Engineer: One tyrosine on this target meets the binder's heavy chain in three places at once: its first loop, its second loop and its framework. The target is an S1 motif domain-containing protein from Paenibacillus, and the binder is an antibody Fv. Here are the sequences.

Target: MIYLCACEEPELGTYYFETDQDGVALRQIVIEEDGSRVTSHRKHELYHFMLAEHPIDLSDPSYERIPKARFEELWSEVLLATMEEWRQIKQALPIGQKVAGSIEAFFPQGTLVDLFEHRAVGLADTAFLKQHSPREWMYPGYKLTASVKGYDEINQWVLLDQTRMLDGERRVVER
Starting design, heavy then light chain: VH: EVQLVESGGGLVQPGGSLRLSCAASEFRVRFYDMSWVRQAPGKGLEWVSVILYPIQKEYADSVKGRFTISRDNSKNTLYLQMNSLRAEDTGVYYCAREEGGRFNYWGQGTLVTVSS VL: DIQMTQSPSSLSASVGDRVTITCQASQDISDNLNWYQQKPGKAPKLLIFDAFQLETGVPSRFSASGSGTDFTFTISSLQPEDIATYYCHQYFNYPNTFGQGTRLEIK

Predicted structure:
């Protein structure tokens, strides 16, 4: 994994990324001008789930390589802010529980799902969904059911399996 | 609602310079791919440049080295600095917000005329 | 650069007619193709994205299909308000490119 900072002018804020060797972003933290943070692990009220979709150009001099420890320090602070919420989510969603949700985004890790009644972020296997669903349903807003398989402590996401798309035809694009 | 408002167009002589602005509302430009697309009078659409989230820039070959796309996140404004202007740069310049490869929000356009 | 060739360049048709416009890419672009409508004096409007997906609020008489290099855009029953120029747009790579446009007129 490669860790990067794009530290623009102070009034513009700062971008932090974890990428693979090809520049594909896996985690990000954006620090805004007022010190607030937009992170890839949770839906932002305005920007939804934000992760760079284009591979980061690792040769671009605007990026500075940073130590893994520096990124992990920032990420730990991010997780601290959602830690109580995450504890409650895990208590409410034991392994094996049936859940319903809708597609929110497609990340390299998988398909992010809003788990309706639980205010939780689920992660489903994108390849499995694509193999068992019409491509026309693979868009934000389409609903699915799943079972809780486990927990991703790195992102505080609920891991899902046995995913099944429910309704593919009528969705209002929520963006 | 999302709005994009271009400004800064006008009449300029060949070899001159002009800076276009695109003021955005209801979203922060720093979080989106933002493009300039132009259209010569009576002609088709031509993609000009993009800032790809978070900071990567791309240009059409016809403008590379002469045009610079930039933004000021504190003003929530996209810019296109156009130098060494040529007659073939004449047209209406649109800014557009891109999502998943599609231009789903467009400004009204600003006219640039490059003429002696 | 990926070249996009639209056919026809212009088209006249009567209200109620089925209208078909084609777009050919110079290389395989998968489904990374969009269709826009532009009415005189207005900015373009997205109608169809990813080769086949209808944008929210777009009437069902508009449809499209295709993948790879050959793409088709169809208006099933032409309406007077459909007078416009139509563009295909590839986003498979940069530079993005548009077709040269198809001007649609009512007879």
């Amino acid at each position: 994994m490669i860790y990067l900072c794009a530290c623009e002018e102070p009034e513009l804020g700062t971008y932090y990324f974890e990428t693979d060797q090809d520049g594909v972003a896996l985690r990000q933290i954006v620090i805004e001008e007022d010190g607030s943070r937009v992170t890839s692990h949770r839906k932002h009220e305005l920007y939804h789930f934000m992760l760079a979709e284009h591979p980061i150009d690792l040769s671009d001099p605007s990026y500075e390589r940073i130590p893994k420890a520096r990124f992990e320090e920032l990420w730990s602070e991010v997780l601290l802010a959602t830690m109580e919420e995450w504890r409650q989510i895990k208590q409410a969603l034991p392994i094996g529980q049936k859940v319903a949700g809708s597609i929110e985004a497609f990340f390299p890790q998988g398909t992010l799902v809003d788990l309706f009644e639980h205010r939780a972020v689920g992660l489903a296997d994108t390849a499995f969904l694509k193999q068992h669903s019409p491509r026309e349903w693979m868009y934000p807003g389409y609903k699915l059911t799943a079972s809780v398989k486990g927990y991703d402590e790195i992102n505080q996401w609920v891991l899902l399996d046995q995913t099944r798309m429910l309704d593919g035809e009528r969705r209002v694009v929520e963006r | 609602e999302v709005q994009l408002v271009e400004s800064g167009g006008g009449l300029v002589q060949p070899g001159g310079s002009l800076r276009l602005s695109c003021a955005a509302s209801e979203f922060r430009v720093r979080f989106y791919d933002m493009s300039w697309v132009r259209q010569a009078p009576g002609k088709g659409l031509e993609w000009v440049s993009v800032i790809l989230y978070p900071i990567q820039k791309e240009y059409a070959d016809s403008v590379k080295g002469r045009f610079t796309i930039s933004r000021d996140n504190s003003k929530n404004t996209l810019y296109l600095q156009m130098n060494s202007l040529r007659a073939e740069d004449t047209g209406v310049y649109y800014c557009a917000r891109e999502e998943g490869g599609r231009f789903n929000y467009w400004g009204q356009g600003t006219l640039v005329t490059v003429s002696s | 650069d990926i070249q996009m060739t639209q056919s026809p360049s212009s088209l006249s048709a009567s209200v109620g007619d089925r209208v078909t416009i084609t777009c050919q890419a110079s290389q395989d672009i998968s489904d990374n193709l969009n269709w826009y409508q532009q009415k005189p004096g207005k900015a373009p409007k997205l109608l169809i994205f990813d080769a086949f997906q209808l944008e929210t609020g777009v009437p069902s008489r508009f449809s499209a299909s295709g993948s790879g290099t050959d793409f088709t855009f169809t208006i099933s029953s032409l309406q007077p308000e459909d007078i416009a120029t139509y563009y295909c747009h590839q986003y498979f790579n940069y530079p993005n490119t548009f077709g040269q446009g198809t001007r649609l007129e009512i007879k």

Which tyrosine is it, and what surrounds it?

Analyst: It is Tyr15. Residues prefixed H: or L: are the binder's, those without a prefix are the target's, and numbering runs sequentially along each chain. Around Tyr15 lie a greasy patch (Phe17, Val30, Met50) and several acids (Glu8, Glu32, Glu33). The light chain sits apart, over Arg135, Glu136 and Tyr139. All of this is computed: structures and effects alike come from a structure prediction model's view of the interface, and no experiment has confirmed them.

Engineer: Start with H:p.Tyr32Val + H:p.Leu52Arg. H:Tyr32, in the first loop, lies against Tyr47; H:Leu52, in the second, lies against His54. Is this design a poorer binder than the parent?

Analyst: Yes, it is predicted to be poorer, so the parent stays. H:Val32 makes no steady contact, while H:Arg52 still covers His54 and adds a hydrogen bond. Probably the small valine cannot replace the aromatic ring on Tyr47.

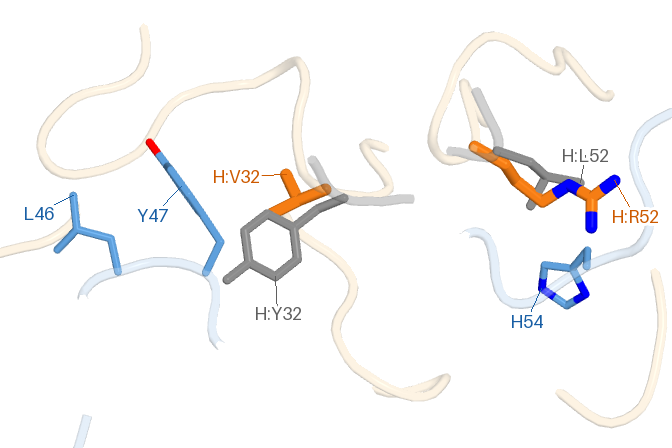
Close-up of H:p.Tyr32Val and H:p.Leu52Arg near target Leu46, Tyr47 and His54, with old side chains gray, new ones orange and target residues blue. These views use one predicted model apiece and draw its polar contacts as dashes; a bond that most other predictions lack is treated as absent in the text.

Engineer: Next, H:p.Arg30Trp + H:p.Ile55Val. H:Arg30 bonds to Tyr15 and the backbone of Leu12 and pairs with Glu33; H:Ile55 rests on Glu8 and Tyr63. Is binding diminished?

Analyst: Yes, severely, by prediction, and the parent stays. The model settles on no reliable placement, so there are no new contacts to read. Tryptophan carries no positive charge for Glu33, which may matter, but the pair cannot be separated.

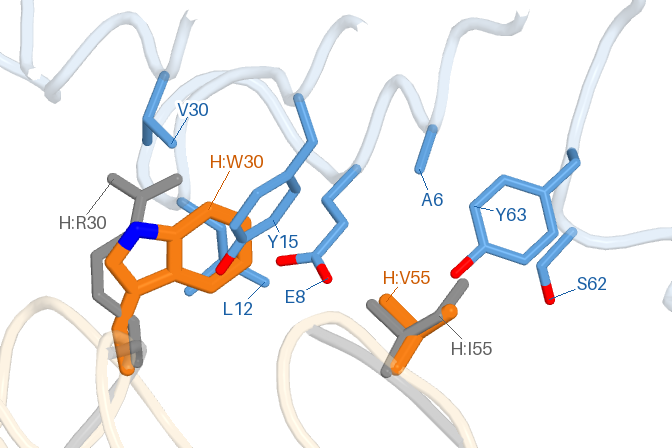
Close-up of H:p.Arg30Trp and H:p.Ile55Val, laid onto the earlier pose, near target Ala6, Glu8, Leu12, Tyr15, Val30, Ser62 and Tyr63.

Engineer: Help me understand H:p.Pro54Ile + L:p.Phe49Trp. H:Pro54, in the second loop, nestles among Tyr15, Phe17 and Ile56; L:Phe49, a framework residue, meets Tyr139.

Analyst: Predicted recognition suffers badly, and the parent is kept. Again no dependable pose emerges. Isoleucine is greasy too, so lost hydrophobicity is an unlikely cause; proline's rigidity may be what counts, if H:Pro54 is the culprit at all.

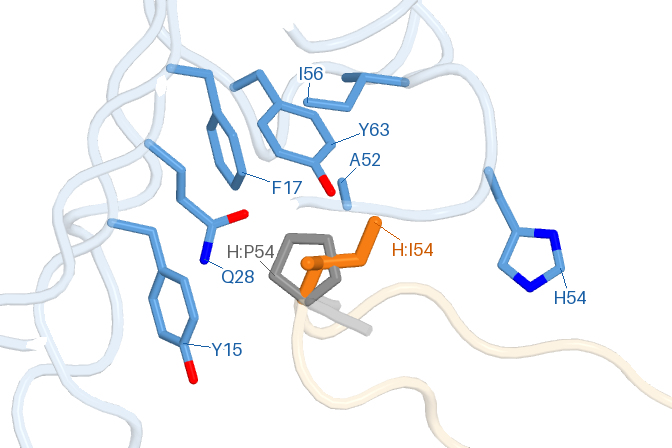
Close-up of H:p.Pro54Ile near target Tyr15, Phe17, Gln28, Ala52, His54, Ile56 and Tyr63.

Engineer: Evaluate H:p.Pro54Met + L:p.Gln53Trp: better, worse or equivalent? The same proline changes, and L:Gln53 bonds to the backbone of Glu136 and lies on Tyr139.

Analyst: Much worse, as modelled; the parent stands. The binder cannot be placed with confidence. Methionine is flexible where proline is rigid, which fits the previous result, though the light-chain tryptophan could share the blame.

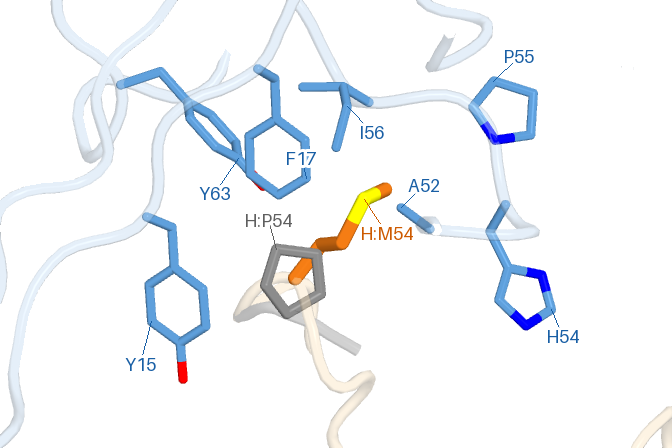
Close-up of H:p.Pro54Met, laid onto the earlier pose, near target Tyr15, Phe17, Ala52, His54, Pro55, Ile56 and Tyr63.

Engineer: Now H:p.Val29Phe + H:p.Tyr32Phe. H:Val29 has no steady contact, and H:Tyr32 covers Tyr47. Is the result a poorer binder than the parent?

Analyst: Yes, far poorer in the prediction, and it is not carried forward. No trustworthy pose is available, so the contacts do not explain why. The bulkier residue at H:29 might disturb the loop, but that is only a guess.

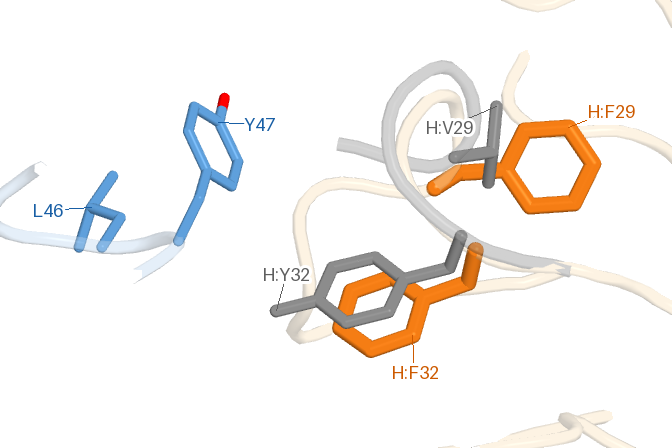
Close-up of H:p.Val29Phe and H:p.Tyr32Phe near target Leu46 and Tyr47.

Engineer: Take H:p.Phe31Leu + H:p.Tyr53Gly. H:Phe31 fills a pocket of Val30, Glu32, Val38, Tyr47 and Met50. H:Tyr53 covers Tyr15, Gln28, Met50 and Ala52 and bonds to Gln28. Is binding diminished?

Analyst: Yes, heavily, by prediction; the parent remains. The binder shifts to a different pose, with H:Leu31 against Leu46 and Tyr47 and H:Gly53 only grazing Arg175. Two aromatic side chains are gone, which probably leaves the greasy patch poorly filled.

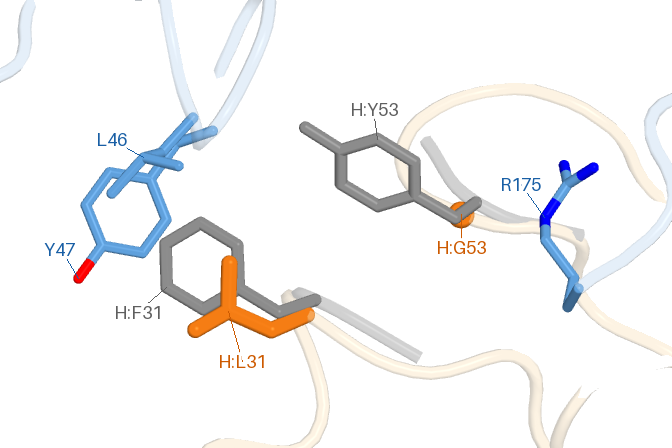
Close-up of H:p.Phe31Leu and H:p.Tyr53Gly, with the old binder laid onto the new pose, near target Leu46, Tyr47 and Arg175.

Engineer: What does H:p.Phe31Leu + H:p.Ile55Leu do to recognition? H:Phe31 fills that same pocket, and H:Ile55 touches Glu8 and Tyr63.

Analyst: Recognition is expected to suffer greatly, so the parent stays. There is no reliable pose to inspect. Leucine is hydrophobic but not aromatic, which may be what the pocket misses; the change at H:55 is not isolated.

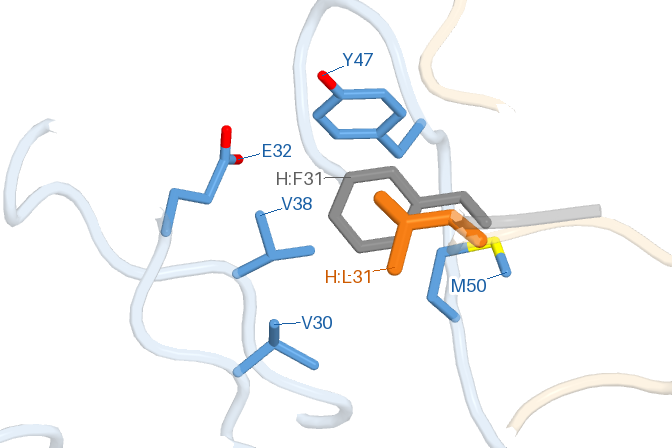
Close-up of H:p.Phe31Leu near target Val30, Glu32, Val38, Tyr47 and Met50.

Engineer: Evaluate H:p.Leu52Trp + H:p.Tyr53Lys. H:Leu52 lies on His54, and H:Tyr53 spans Tyr15, Gln28, Met50 and Ala52.

Analyst: A much worse binder, by prediction; the parent is kept. H:Trp52 stays on His54 and gains a hydrogen bond, while H:Lys53 pairs with Glu53 and touches Met50. Yet the salt bridges from H:Arg28 to Glu33 and H:Arg71 to Glu8 vanish. The new charge pair apparently does not repay what is lost, including the tyrosine ring.

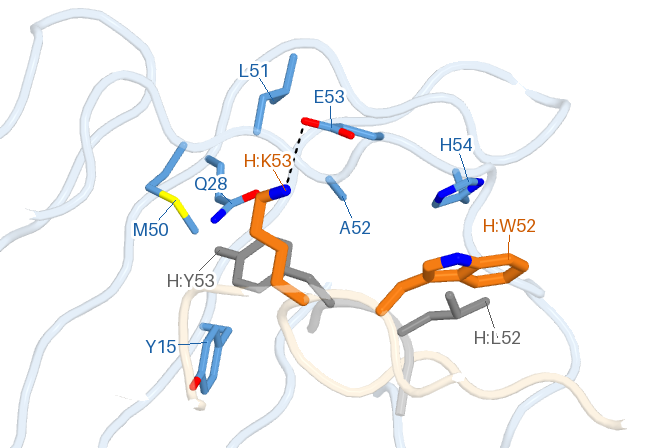
Close-up of H:p.Leu52Trp and H:p.Tyr53Lys near target Tyr15, Gln28, Met50, Leu51, Ala52, Glu53 and His54.

Engineer: Is H:p.Arg28Tyr + H:p.Phe31His a poorer binder than the parent? H:Arg28 pairs with Glu33 and also meets Tyr47, partly through its backbone; H:Phe31 sits in its pocket.

Analyst: Yes, far poorer as modelled, and the parent stays. The pose is too uncertain to read. Histidine is aromatic but more polar than phenylalanine, perhaps a poor match for a largely greasy pocket, and the arginine's charge is lost as well.

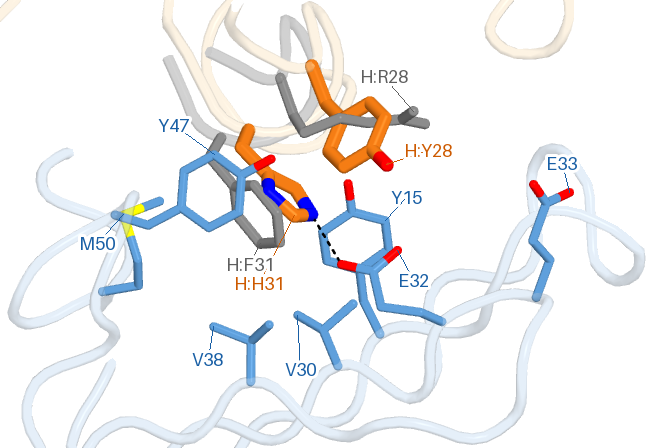
Close-up of H:p.Arg28Tyr and H:p.Phe31His near target Tyr15, Val30, Glu32, Glu33, Val38, Tyr47 and Met50.

Engineer: And H:p.Phe31Leu + H:p.Tyr53Asn, which alters the pocket-filling phenylalanine and the tyrosine over Tyr15 and Gln28: is binding diminished?

Analyst: Yes, strongly, in the prediction; the parent holds. No confident arrangement comes out. Asparagine is small and polar, so it probably cannot cover the surface that the tyrosine ring did, but leucine at H:31 changes at the same time.

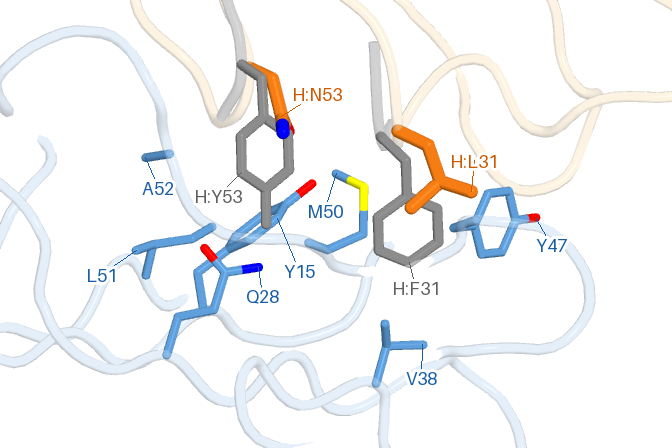
Close-up of H:p.Phe31Leu and H:p.Tyr53Asn, laid onto the earlier pose, near target Tyr15, Gln28, Val38, Tyr47, Met50, Leu51 and Ala52.

Engineer: Help me with H:p.Tyr32Asp + L:p.Phe52Leu. H:Tyr32 covers Tyr47; L:Phe52 lies over Arg135 and Glu136.

Analyst: Predicted recognition suffers greatly, and the parent stays. L:Leu52 keeps both of its neighbours, but H:Asp32 merely brushes Arg175, and the H:Arg28 bridge to Glu33 is lost. A negative charge in place of a ring near Tyr47 is the likelier problem.

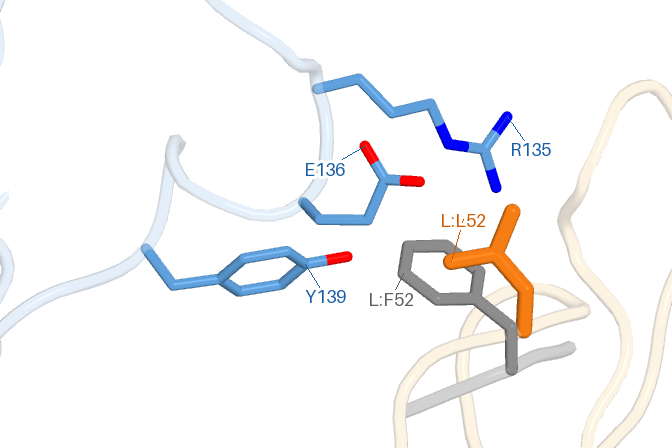
Close-up of L:p.Phe52Leu near target Arg135, Glu136 and Tyr139.

Engineer: Evaluate H:p.Tyr32Phe + H:p.Tyr53Phe. Each tyrosine loses only its hydroxyl; H:Tyr53 uses a hydrogen bond to Gln28.

Analyst: A better binder, by prediction, and this becomes the parent. H:Phe32 stays on Tyr47, and H:Phe53 keeps all its neighbours and adds Val30. Less polar rings probably suit this greasy patch. Since H:p.Tyr32Phe appears here without harm, H:p.Val29Phe looks the likelier fault in the earlier pair.

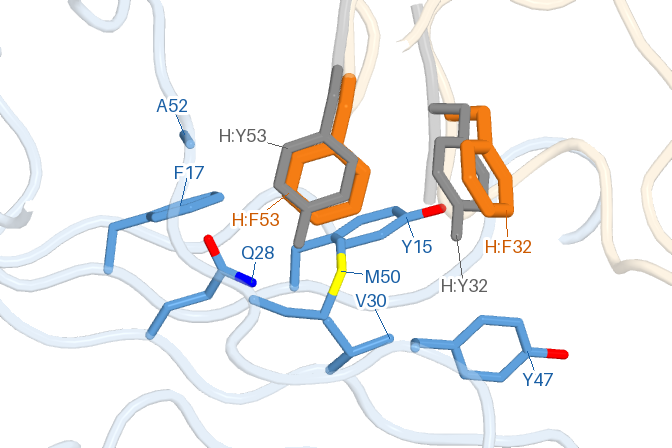
Close-up of H:p.Tyr32Phe and H:p.Tyr53Phe near target Tyr15, Phe17, Gln28, Val30, Tyr47, Met50 and Ala52.

Engineer: From that parent, H:p.Phe32Tyr + H:p.Pro54Ala. H:Phe32 covers Tyr47, and H:Pro54 touches Tyr15 and Phe17. A poorer binder?

Analyst: Yes, far poorer in the model's estimate, so the parent is unchanged. There is no firm pose. Alanine is smaller and less rigid than proline, a plausible cause, though the tyrosine came with it.

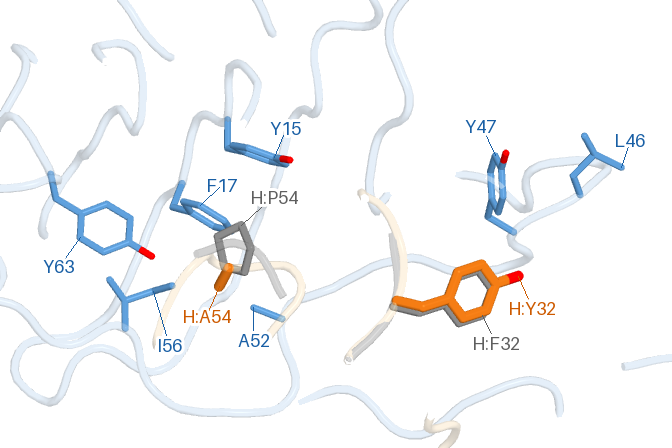
Close-up of H:p.Phe32Tyr and H:p.Pro54Ala, laid onto the earlier pose, near target Tyr15, Phe17, Leu46, Tyr47, Ala52, Ile56 and Tyr63.

Engineer: Next, H:p.Arg30His + L:p.Gln53Arg. H:Arg30 now bonds to Tyr15 and the backbone of Ile31; L:Gln53 touches Tyr139 and bonds to Arg170. Is binding diminished?

Analyst: No, it is predicted to be enhanced, and both mutations carry forward. H:His30 bonds to Glu32. L:Arg53 reaches the backbone of Arg135 and Glu136 and lies along Glu136 and Tyr139. A positive side chain beside acidic Glu136 is a sensible match, but the two contributions are not separated.

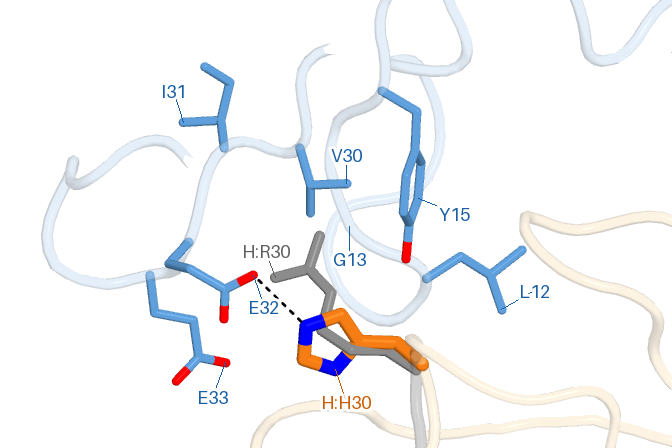
Close-up of H:p.Arg30His near target Leu12, Gly13, Tyr15, Val30, Ile31, Glu32 and Glu33.

Engineer: How does H:p.Glu98Val + H:p.Gly100His affect recognition? Both sit in the third heavy loop; H:Glu98 has no steady contact, and H:Gly100 just skims Glu53.

Analyst: Recognition improves, by prediction, and this is the new parent. H:Val98 still touches nothing steadily, whereas H:His100 bonds to Glu53 and rests against it. Histidine offers the acid a polar partner that glycine lacks, the probable reason.

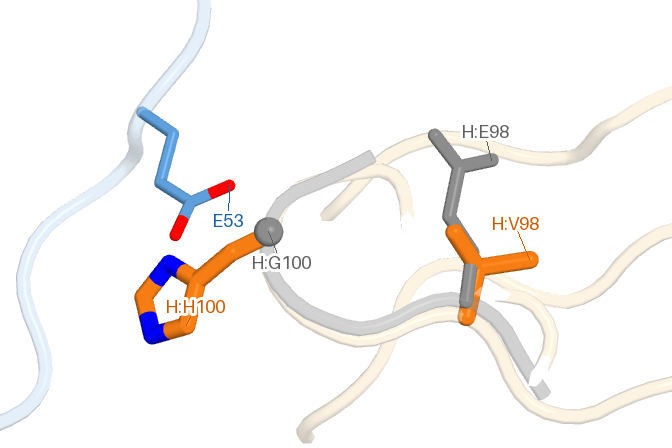
Close-up of H:p.Glu98Val and H:p.Gly100His near target Glu53.

Engineer: Evaluate H:p.Phe32Tyr + L:p.Asp31Asn. H:Phe32 covers Tyr47, and L:Asp31 forms a salt bridge with Arg135.

Analyst: Equivalent, as predicted, so the parent stays. H:Tyr32 still covers Tyr47, while L:Asn31 scarcely meets Arg135. The ring seems to matter more than its hydroxyl, and the lost salt bridge shows no clear cost.

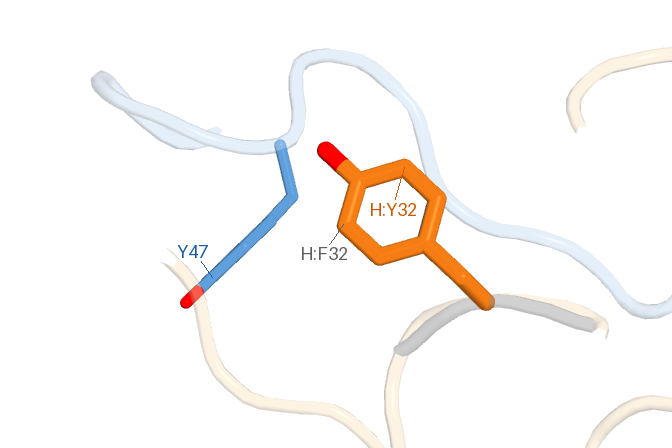
Close-up of H:p.Phe32Tyr near target Tyr47.

Engineer: Then H:p.Phe31Tyr + L:p.Asp31Tyr. The first residue fills the Val30, Glu32, Val38, Tyr47 and Met50 pocket; the second pairs with Arg135. A poorer binder than the parent?

Analyst: No, an equivalent one in the prediction, and the parent is kept. H:Tyr31 holds the whole pocket and adds a bond to Glu32; L:Tyr31 lies against Arg135 without the charge pair. Keeping an aromatic ring at H:31 probably preserves the fit.

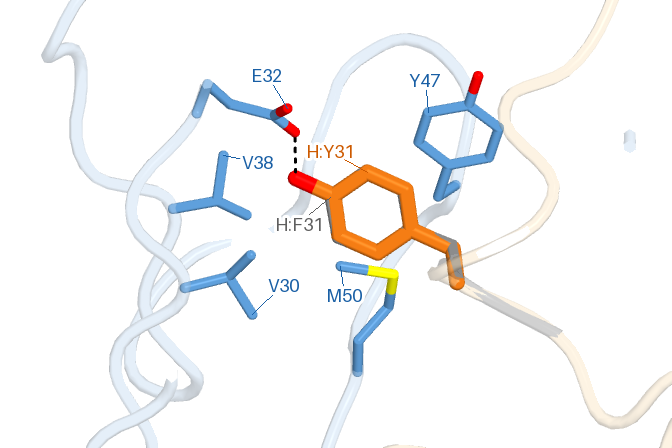
Close-up of H:p.Phe31Tyr near target Val30, Glu32, Val38, Tyr47 and Met50.

Engineer: So which design finishes best?

Analyst: The one carrying H:p.Arg30His, H:p.Tyr32Phe, H:p.Tyr53Phe, H:p.Glu98Val, H:p.Gly100His and L:p.Gln53Arg. It is predicted to be far better than the start.

Final design, heavy then light chain: VH: EVQLVESGGGLVQPGGSLRLSCAASEFRVHFFDMSWVRQAPGKGLEWVSVILFPIQKEYADSVKGRFTISRDNSKNTLYLQMNSLRAEDTGVYYCARVEHGRFNYWGQGTLVTVSS VL: DIQMTQSPSSLSASVGDRVTITCQASQDISDNLNWYQQKPGKAPKLLIFDAFRLETGVPSRFSASGSGTDFTFTISSLQPEDIATYYCHQYFNYPNTFGQGTRLEIK

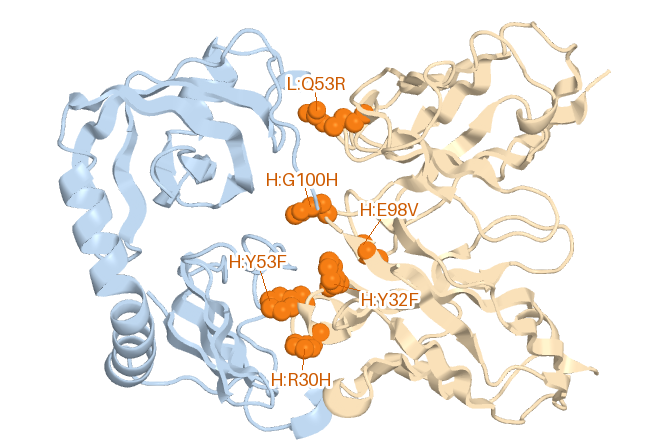
The whole final complex, with the target pale blue, the binder pale orange and the side chains that differ from the start shown as orange spheres.

Engineer: What does this target want from a binder?

Analyst: The predictions favor aromatic rings at the heart of the heavy-chain site. H:31 wants phenylalanine or tyrosine for its pocket; leucine and histidine appear only in losing pairs. H:32 accepts either ring over Tyr47, while valine and aspartate fare badly in company. H:53 favors phenylalanine, with tyrosine workable; glycine, lysine and asparagine all sit in failed pairs.

Keep proline at H:54: isoleucine, methionine and alanine each coincide with a large predicted loss, though never alone. Isoleucine at H:55 is also the safer choice, on thinner evidence.

Around the rim, match the target's acids with polar or positive side chains: histidine at H:30 for Glu32, histidine at H:100 for Glu53, arginine at L:53 beside Glu136. Each arrived with another mutation, so its own share is uncertain. L:31 looks tolerant, since asparagine and tyrosine both hold level. Above all, avoid trading a buried ring for a small or charged side chain: even a new salt bridge, as with lysine at H:53, did not rescue the predicted binding.